Client: The two chains need to be in front of us first, starting with the target, a putative quinol monooxygenase from Stackebrandtia; the sequence may be only one domain of it.
Target sequence: MVHVTVRARRDRRDEAIAALRRMQESTRRFDAGCLGYAFSVDLDDDCVFRCVETWRDIAALRAHLHADHMREPDAVLEETTTGPAAITVFDATAIDDWRAAVAADLSPIGRAPIPGTVWCRP
Starting binder, a minibinder of 67 residues: QRTLTVRARADASDPAAARRFTVTVTGLGRSVTVTAVLARRTPAERARLSVELALDFFDRLVLRRRR

Predicted starting complex, target first:
């Protein structure tokens, strides 16, 4: 999983958004190992954008980093953002049913998690 | 041939933070910083992959933009 944060220049925000949209569309369409790729705007600063990226494996991420479709939007973002992107990479696995996963780990004696208190034990 | 400077830092104050690796690649008047949290890897694999990923990001964001 990858988290990216970028800050658009106020006077070039629309150009930055357009490049982010193209990047999102082309990544979802052309990068075969992409499981998710989504930009969002920060609630407190509408020039701050974050991407949450989910990749099948590191090889899929590395292929994306070298994909030709990234060249044009990367060039636009360099000119329309205030500084370098903040980039964090995780090797993480999604837990789609975390309540069931926690219940299975807790006990063969059948203790079920309680909503909102799954980490609390009697 | 150009010289790239690679600086890597692990948080030494927390054993769990040994899974957190910050790599900065500098060259051509630009810097790219990648933080890697590769908690499911050995320490040697974390260091290696973190540097490789930071170099991949630098290639994408800096080197591929040159004419």
């Amino acid at each position: 999983m990858v988290h990216v944060t970028v800050r658009a220049r106020r006077d070039r925000r629309d150009e930055a958004i357009a490049a982010l949209r193209r990047m999102q569309e082309s990544t979802r369409r052309f990068d075969a190992g992409c499981l998710g790729y989504a930009f969002s705007v920060d609630l407190d600063d509408d020039c701050v954008f974050r991407c949450v990226e989910t990749w099948r494996d590191i090889a899929a991420l590395r292929a994306h980093l070298h994909a030709d479709h990234m060249r044009e939007p990367d060039a636009v973002l360099e000119e329309t953002t205030t500084g370098p992107a903040a980039i964090t990479v995780f090797d993480a696995t999604a837990i789609d049913d975390w309540r069931a996963a926690v219940a299975a780990d807790l006990s063969p004696i059948g203790r079920a998690p309680i909503p909102g208190t799954v980490w609390c034990r009697p | 041939q150009r010289t790239l400077t690679v600086r890597a830092r692990a948080d030494a104050s927390d054993p769990a933070a040994a899974r957190r690796f910050t790599v900065t690649v500098t060259g051509l008047g630009r810097s790219v910083t990648v933080t890697a949290v590769l908690a499911r890897r050995t320490p040697a694999e974390r260091a290696r992959l973190s540097v490789e990923l930071a170099l991949d990001f630098f290639d994408r964001l800096v080197l591929r933009r040159r004419r």
Where do they meet?

Consultant: The binder uses two surfaces. Its third strand pairs, backbone to backbone, with the target strand around Ile87, Val89 and Asp91. Its helix lies over the target's helical residues Arg62, Leu65, His66, Asp74 and Glu78. The target thus offers a greasy patch (Leu65, Ile87, Val89), acids (Asp74, Glu78, Asp91) and a basic Arg62. The structures and the outcomes here are all computed, not measured, and real binding may differ.

Client: The first design swaps valine 34 to arginine, arginine 41 to glutamine and arginine 60 to methionine. In the binder, Val34 rests on target Ile87, Arg41 forms a salt bridge with Asp91, and Arg60 covers Leu65 and pairs with Asp74. What follows?

Consultant: It ranks far worse than the starting design, which stays the best design so far. The model cannot settle where this binder sits, so there are no new contacts to read. Two positive charges facing target acids are gone, a likely handicap, but the three swaps can't be separated.

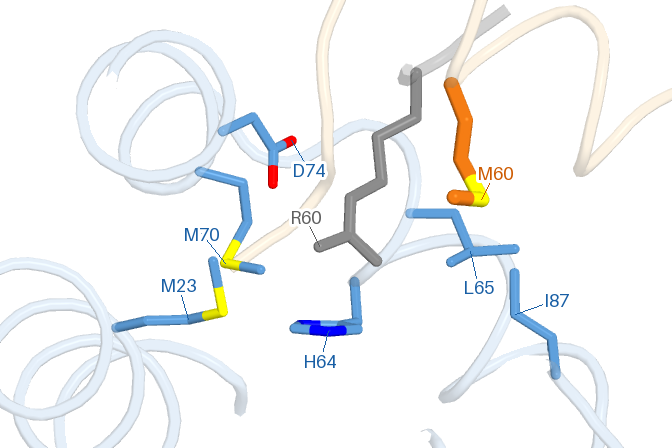
Arginine 60 to methionine, laid onto the earlier design's pose, with the old side chain gray, the new one orange and target residues including Leu65 and Asp74 blue. The close-ups each come from a single predicted structure, whose polar contacts are dashed; the description keeps to bonds found in a majority of the models.

Client: Next, leucine 38 to isoleucine with aspartate 56 to glutamate. Leu38 lies against target Asp91; Asp56 bridges to Arg62, touches Leu65 and hydrogen-bonds to His66.

Consultant: Predicted binding is reduced, and neither swap is kept. Ile38 still lies against Asp91, and Glu56 keeps both the salt bridge and the hydrogen bond. The losses are nearby: Arg40 leaves Asp91 and Asp59 leaves His66. Glutamate's extra length may disturb the fit, though the pair hides which swap matters.

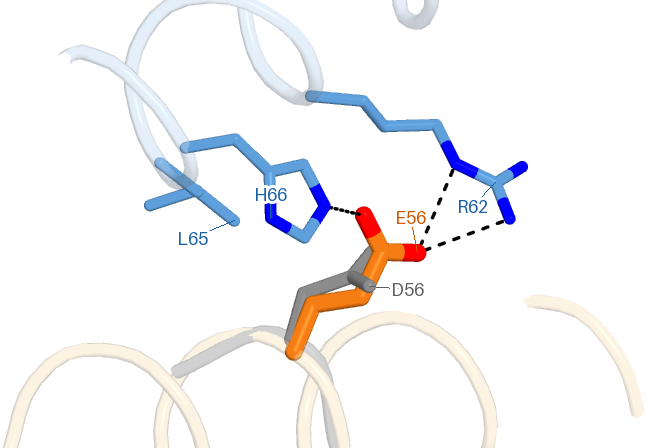
Aspartate 56 to glutamate, with target Arg62, Leu65 and His66.

Client: And leucine 38 to lysine with arginine 65 to lysine? Arg65 lies along target Ala75 and Glu78 and forms a salt bridge with Glu78.

Consultant: The design ranks far worse and is dropped. Again the model finds no dependable placement. Lys65 keeps its positive charge, so the charge newly placed at 38 is the easier suspect, but that is only a guess.

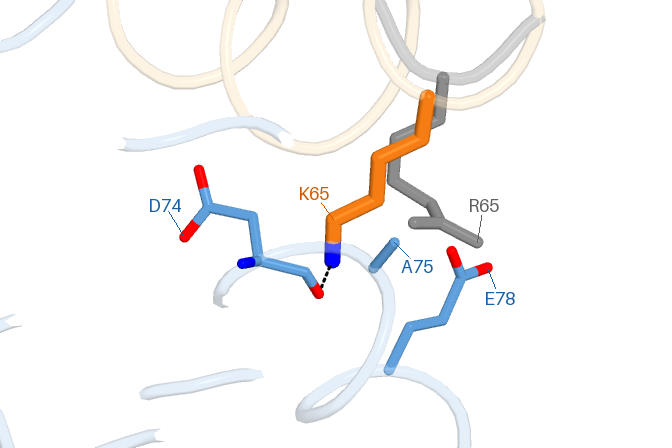
Arginine 65 to lysine, with target Asp74, Ala75 and Glu78.

Client: Now a single swap, phenylalanine 57 to lysine. Phe57 sits on target Leu65 and Ile87.

Consultant: This is predicted to weaken binding greatly, so Phe57 stays. Lys57 still reaches Ile87 but loses Leu65, and new contacts from Glu52 and Leu53 don't compensate. A charged chain probably suits this greasy patch poorly.

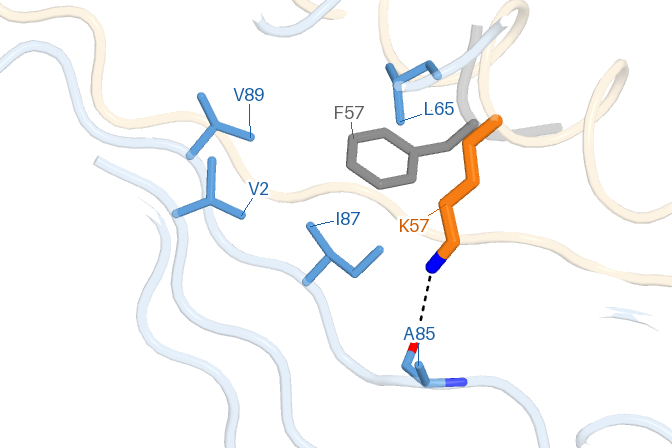
Phenylalanine 57 to lysine, with target residues including Leu65 and Ile87.

Client: Another single swap: arginine 65 to proline, at the spot that pairs with target Glu78.

Consultant: Predicted binding is improved, and Pro65 is carried forward in the new best design so far. Pro65 itself has no steady contact with the target. Arg66 now forms the salt bridge with Glu78, which may explain why losing Arg65 is tolerated; why the design improves is less clear.

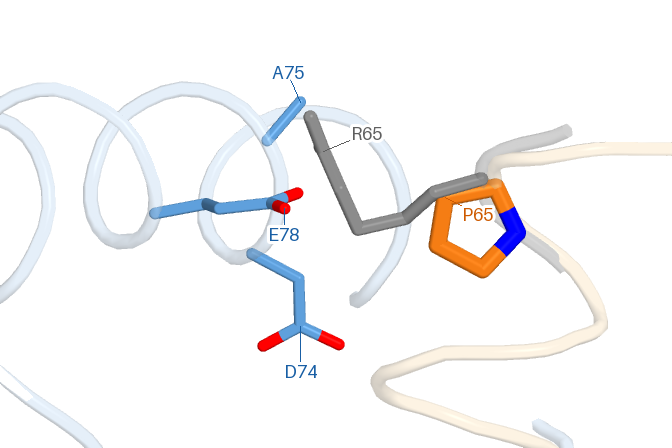
Arginine 65 to proline, with target Asp74, Ala75 and Glu78.

Client: Then phenylalanine 57 to tryptophan plus arginine 60 to tyrosine. Phe57 still covers Leu65 and Ile87, and Arg60 still bridges to Asp74.

Consultant: The modelled interface deteriorates sharply, and the pair is rejected. Yet contacts increase: Trp57 touches Val2, Leu61, Leu65, Ile87 and Val89, while Tyr60 hydrogen-bonds to Asp74. Tyrosine lacks arginine's charge opposite that acid, a possible cost, but the contacts don't explain so large a drop.

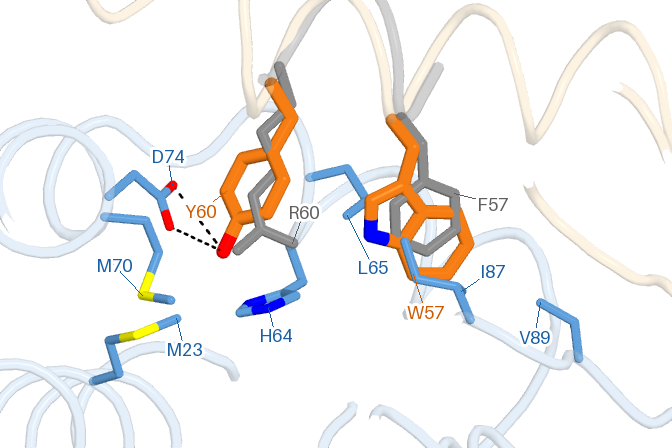
Phenylalanine 57 to tryptophan and arginine 60 to tyrosine, with target residues including Leu65, Asp74 and Ile87.

Client: What about arginine 41 to lysine with arginine 66 to tyrosine? Each arginine holds an acid: Asp91 for Arg41, Glu78 for Arg66.

Consultant: Together they are expected to hurt, so both arginines remain. Lys41 keeps its salt bridge with Asp91, whereas Tyr66 finds no steady partner. Losing the charge pairing with Glu78 is the likelier cause.

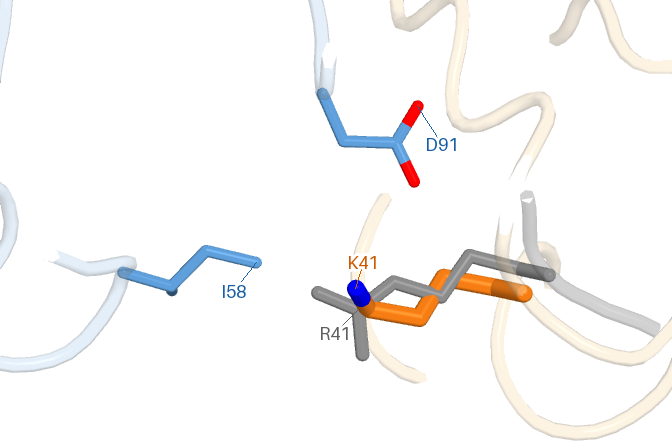
Arginine 41 to lysine, with target Ile58 and Asp91.

Client: Arginine 60 to proline, alone. Arg60 touches Leu65 and forms the salt bridge with Asp74.

Consultant: It ranks far worse, and Arg60 is retained. Pro60 lies against His66 and, being uncharged, cannot replace the bridge to Asp74. Arg66 also loses its salt bridge with Glu78, so the damage spreads along the helix.

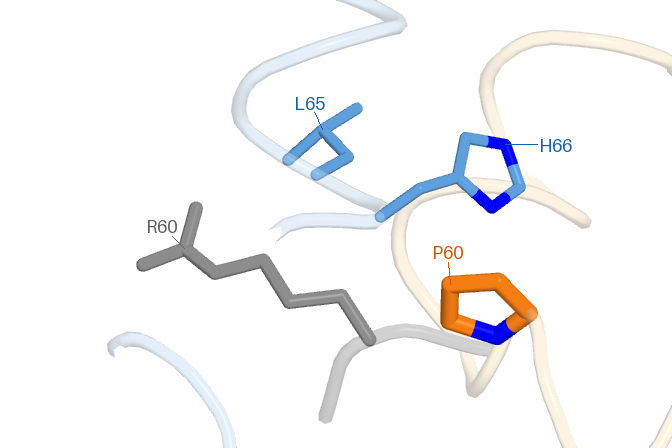
Arginine 60 to proline, with the old binder laid onto the new pose and target Leu65 and His66 drawn.

Client: Arginine 19 to tyrosine, where the old residue has no steady contact?

Consultant: Predicted binding is essentially unchanged, and the swap isn't carried forward. Tyr19 has no steady contact either, which fits the flat result.

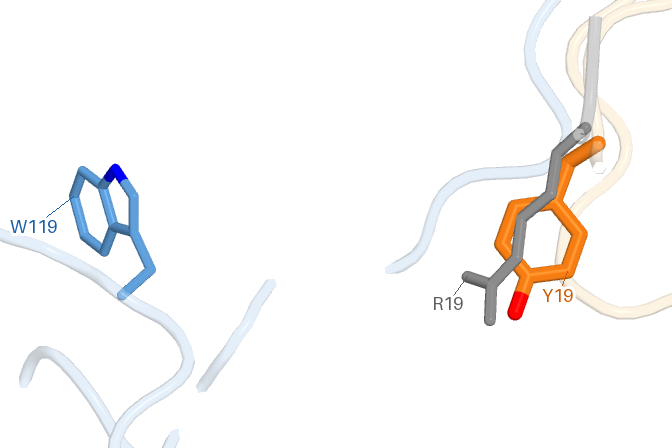
Arginine 19 to tyrosine, with target Trp119.

Client: Leucine 38 to isoleucine returns, this time by itself. Leu38 lies against Asp91.

Consultant: This design ranks worse, and Leu38 stays. Ile38 keeps the same contact, while neighbouring Arg40 loses its own with Asp91. The two side chains are equally greasy, so a difference in shape may matter, but the contacts show little more.

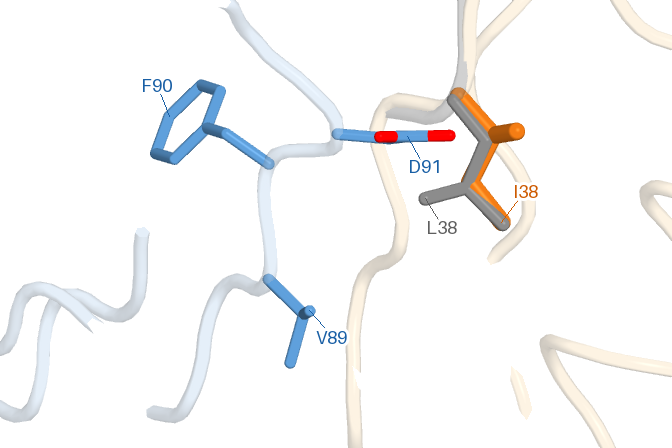
Leucine 38 to isoleucine, with target Val89, Phe90 and Asp91.

Client: Three at once: threonine 3 to proline, arginine 40 to asparagine and phenylalanine 57 to tyrosine. Thr3 touches nothing steadily, Arg40 lies on Asp91, and Phe57 covers Leu65 and Ile87.

Consultant: The modelled interface improves, and all three are carried forward into a new best design so far. Pro3 remains without contact. Asn40 stays on Asp91 and adds a hydrogen bond to Thr93, while Tyr57 keeps both greasy contacts, presumably because it is still aromatic. The credit can't be divided among them.

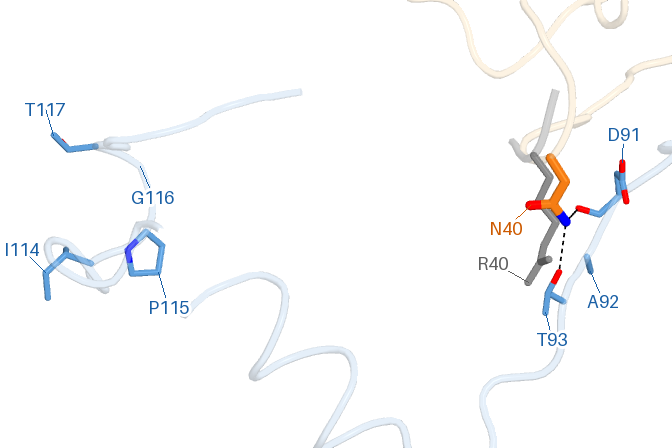
Arginine 40 to asparagine, with target residues including Asp91, Ala92 and Thr93.

Client: Leucine 53 to phenylalanine, with arginine 64 to tyrosine. Leu53 touches Ile58, Arg62 and Val89. Arg64's side chain hydrogen-bonds to the backbone of His66 and Ala67, and it lies beside His66 and Arg71 despite sharing Arg71's charge.

Consultant: The pair is predicted to weaken binding, so it is set aside. Phe53 exchanges Arg62 for Leu61, and Tyr64 keeps only Arg71. Asn40 also loses its hydrogen bond to Thr93. The missing hydrogen bonds of Arg64 probably count, though Phe53 could contribute.

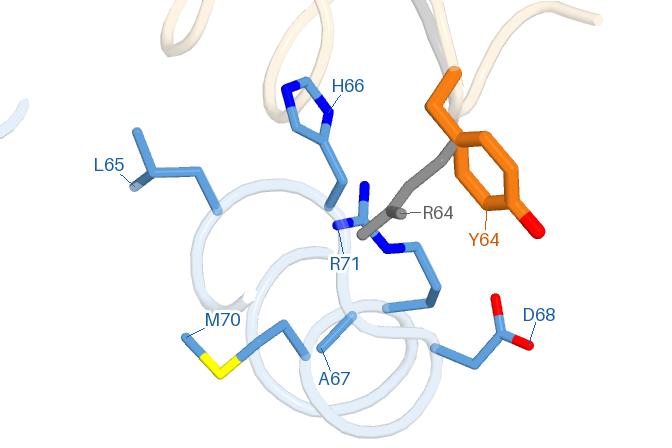
Arginine 64 to tyrosine, with target residues including His66, Ala67 and Arg71.

Client: Arginine 20 to isoleucine and serine 31 to proline. Arg20 has no steady contact, and Ser31 only grazes target Pro84.

Consultant: Predicted binding is improved, and both swaps enter the new best design so far. Neither new residue gains a contact. Instead, neighbouring Arg30 lies against Glu78 and its side chain hydrogen-bonds to the backbone of Glu78 and Thr81. The contacts don't show which swap brings this about.

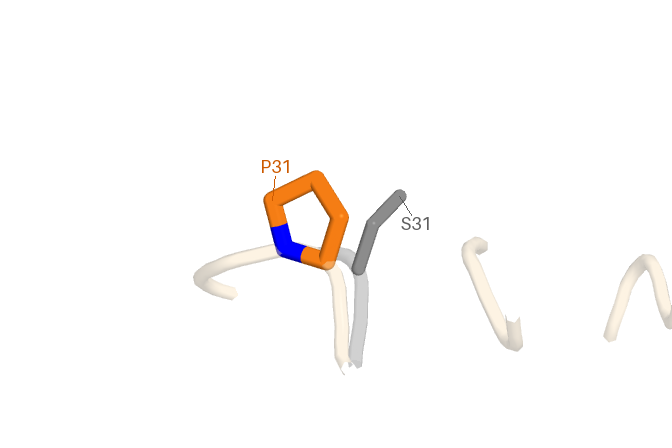
Serine 31 to proline, with no target residue close enough to be drawn.

Client: That leads to arginine 30 to threonine. Arg30's side chain hydrogen-bonds to Thr81 and to the backbone of Glu78, Thr81 and Gly83. It also touches Glu78, Gly83 and Pro84, and has like-charged Arg9 nearby.

Consultant: On its own the swap ranks worse, and Arg30 is kept. Thr30 touches only Pro84. It is shorter and uncharged, so it probably can't replace that network, even though it escapes the repulsion from Arg9.

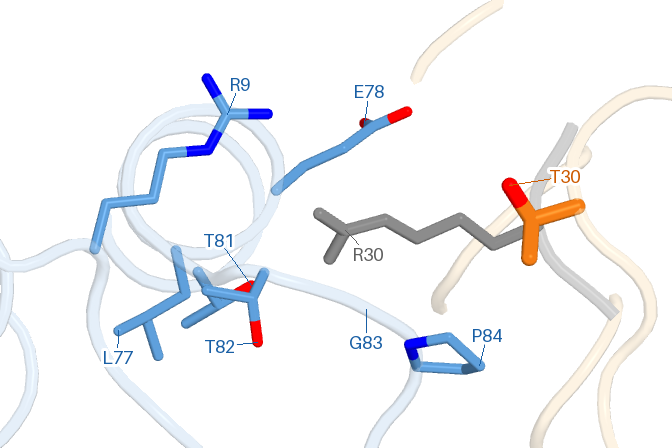
Arginine 30 to threonine, with target residues including Arg9, Glu78, Thr81 and Pro84.

Client: The same arginine 30 to threonine, now joined by aspartate 56 to asparagine. Asp56 forms a salt bridge with target Arg62.

Consultant: Predicted binding is again reduced, and neither is adopted. Thr30 has no steady contact here. Asn56 hydrogen-bonds to His66 but, without a charge, gives up the bridge to Arg62. Thr30 is already unfavorable alone; what Asn56 adds remains uncertain.

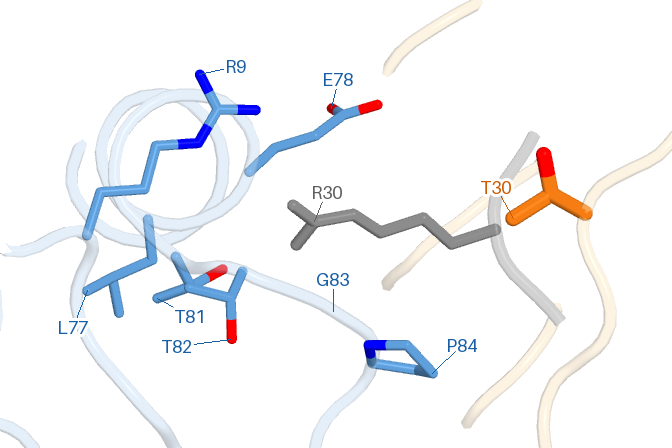
Arginine 30 to threonine in the design that also carries asparagine 56, with target residues including Glu78, Thr81 and Gly83.

Client: Proline 31 to methionine, alanine 36 to leucine and asparagine 40 to arginine. Pro31 grazes Pro84 and Ala36 grazes Val89. Asn40 pairs with Asp91 through its backbone, hydrogen-bonds to Asp91 and Thr93, and touches Ala92.

Consultant: The trio is expected to hurt, and the best design so far stands. Met31 finds no steady contact, and Leu36 still only grazes Val89. Arg40 retains Asp91 and Thr93 but loses the backbone pairing. Arg30 also lets go of Glu78 and the backbone of Thr81, a plausible part of the loss, with no single swap to blame.

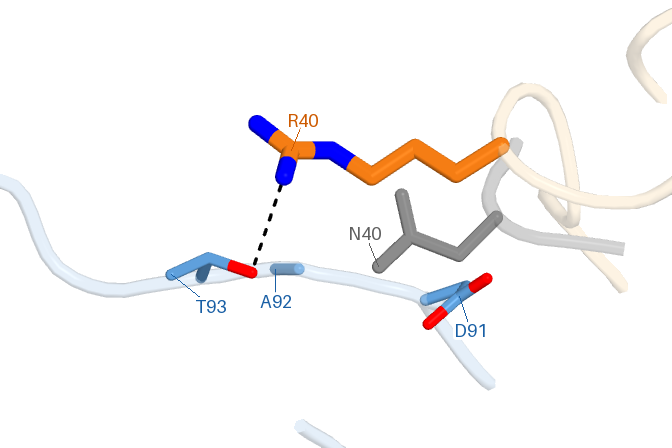
Asparagine 40 to arginine, with target Asp91, Ala92 and Thr93.

Client: Proline 31 to alanine, glutamate 52 to tyrosine and arginine 60 to glutamate. Glu52 bridges to Arg62, Arg60 to Asp74.

Consultant: This design ranks far worse and is discarded. Ala31 still grazes Pro84, but Tyr52 has no steady contact. Glu60 places a negative charge close to Asp74, and that repulsion is a likely contributor. Arg30 loses hydrogen bonds too, so the blame may be shared.

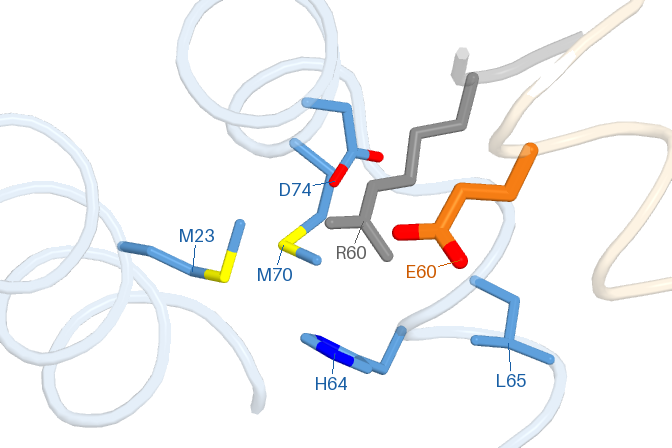
Arginine 60 to glutamate, with target residues including Leu65, Met70 and Asp74.

Client: Alanine 39 to phenylalanine, tyrosine 57 to arginine and arginine 66 to tyrosine. Ala39 pairs with Asp91 through its backbone and touches Ala92, Tyr57 covers Leu65 and Ile87, and Arg66 bridges to Glu78.

Consultant: Predicted binding is reduced severely, and all three are refused. The model has no reliable placement, so no new contacts can be described. A charge at 57 facing greasy residues is a reasonable suspect, but not an isolated one.

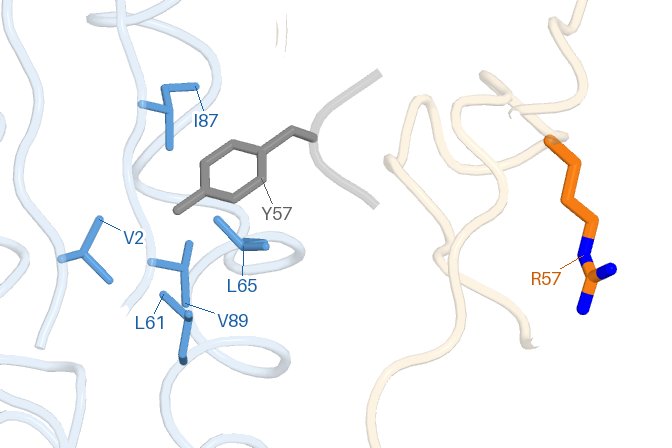
Tyrosine 57 to arginine, laid onto the earlier design's pose, with target residues including Leu65 and Ile87.

Client: Asparagine 40 to leucine, aspartate 59 to asparagine and arginine 60 to lysine. Asn40 holds Asp91 and Thr93, Asp59 grazes His66, and Arg60 bridges to Asp74.

Consultant: The modelled interface deteriorates badly, and none of the three is kept. Lys60 preserves the salt bridge and Asn59 still grazes His66. Leu40 keeps a backbone hydrogen bond to Asp91, but its greasy side chain cannot hydrogen-bond to Thr93. That may contribute, yet the contacts don't account for so large a fall.

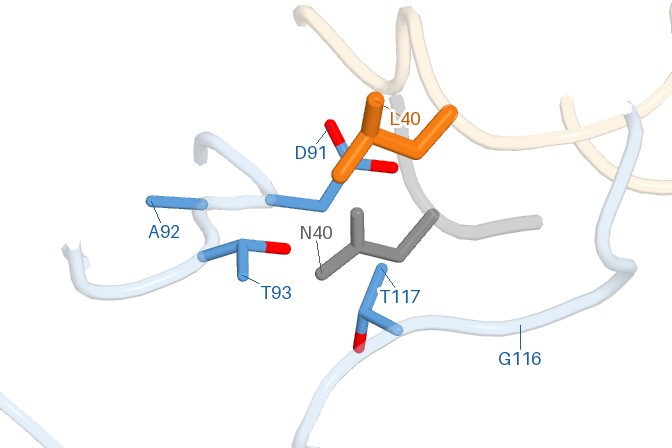
Asparagine 40 to leucine, with target residues including Asp91, Ala92 and Thr93.

Client: So which design finishes as the best?

Consultant: The one carrying proline 3, isoleucine 20, proline 31, asparagine 40, tyrosine 57 and proline 65. It ranks far better than the starting design.
Final binder sequence: QRPLTVRARADASDPAAARIFTVTVTGLGRPVTVTAVLANRTPAERARLSVELALDYFDRLVLRPRR

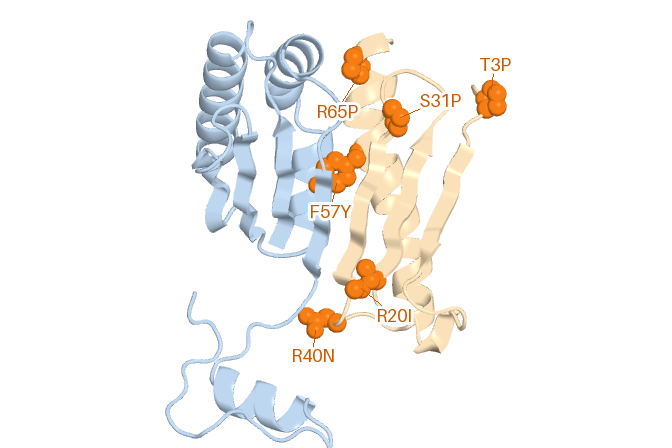
The whole final complex, target pale blue and binder pale orange, with side chains that differ from the start as orange spheres.

Client: What does this target want from a binder?

Consultant: The predictions favor a strand that pairs with Ile87, Val89 and Asp91, and a helix that matches the target's charges. On that helix, position 60 wants arginine opposite Asp74: every design replacing it ranks far worse, although only proline is tested alone. Position 57 wants an aromatic ring over Leu65 and Ile87. Phenylalanine and tyrosine both serve, lysine alone is strongly unfavorable, and tryptophan's case is blurred by its partner swap.

Arginine suits position 30, where threonine ranks worse alone, and probably positions 64 and 66, where the evidence comes only from combined swaps. Acids at 52 and 56 face Arg62, also without isolated proof. In the strand and the loop after it, leucine is favored over isoleucine at 38, asparagine sits well at 40 in the best design, and a positive charge at 41 can pair with Asp91. Position 65 doesn't need its arginine, since proline there ranks better.

Avoid negative charge near Asp74 and charged side chains over the greasy patch. And don't simply count contacts: some designs that gain them still rank far worse.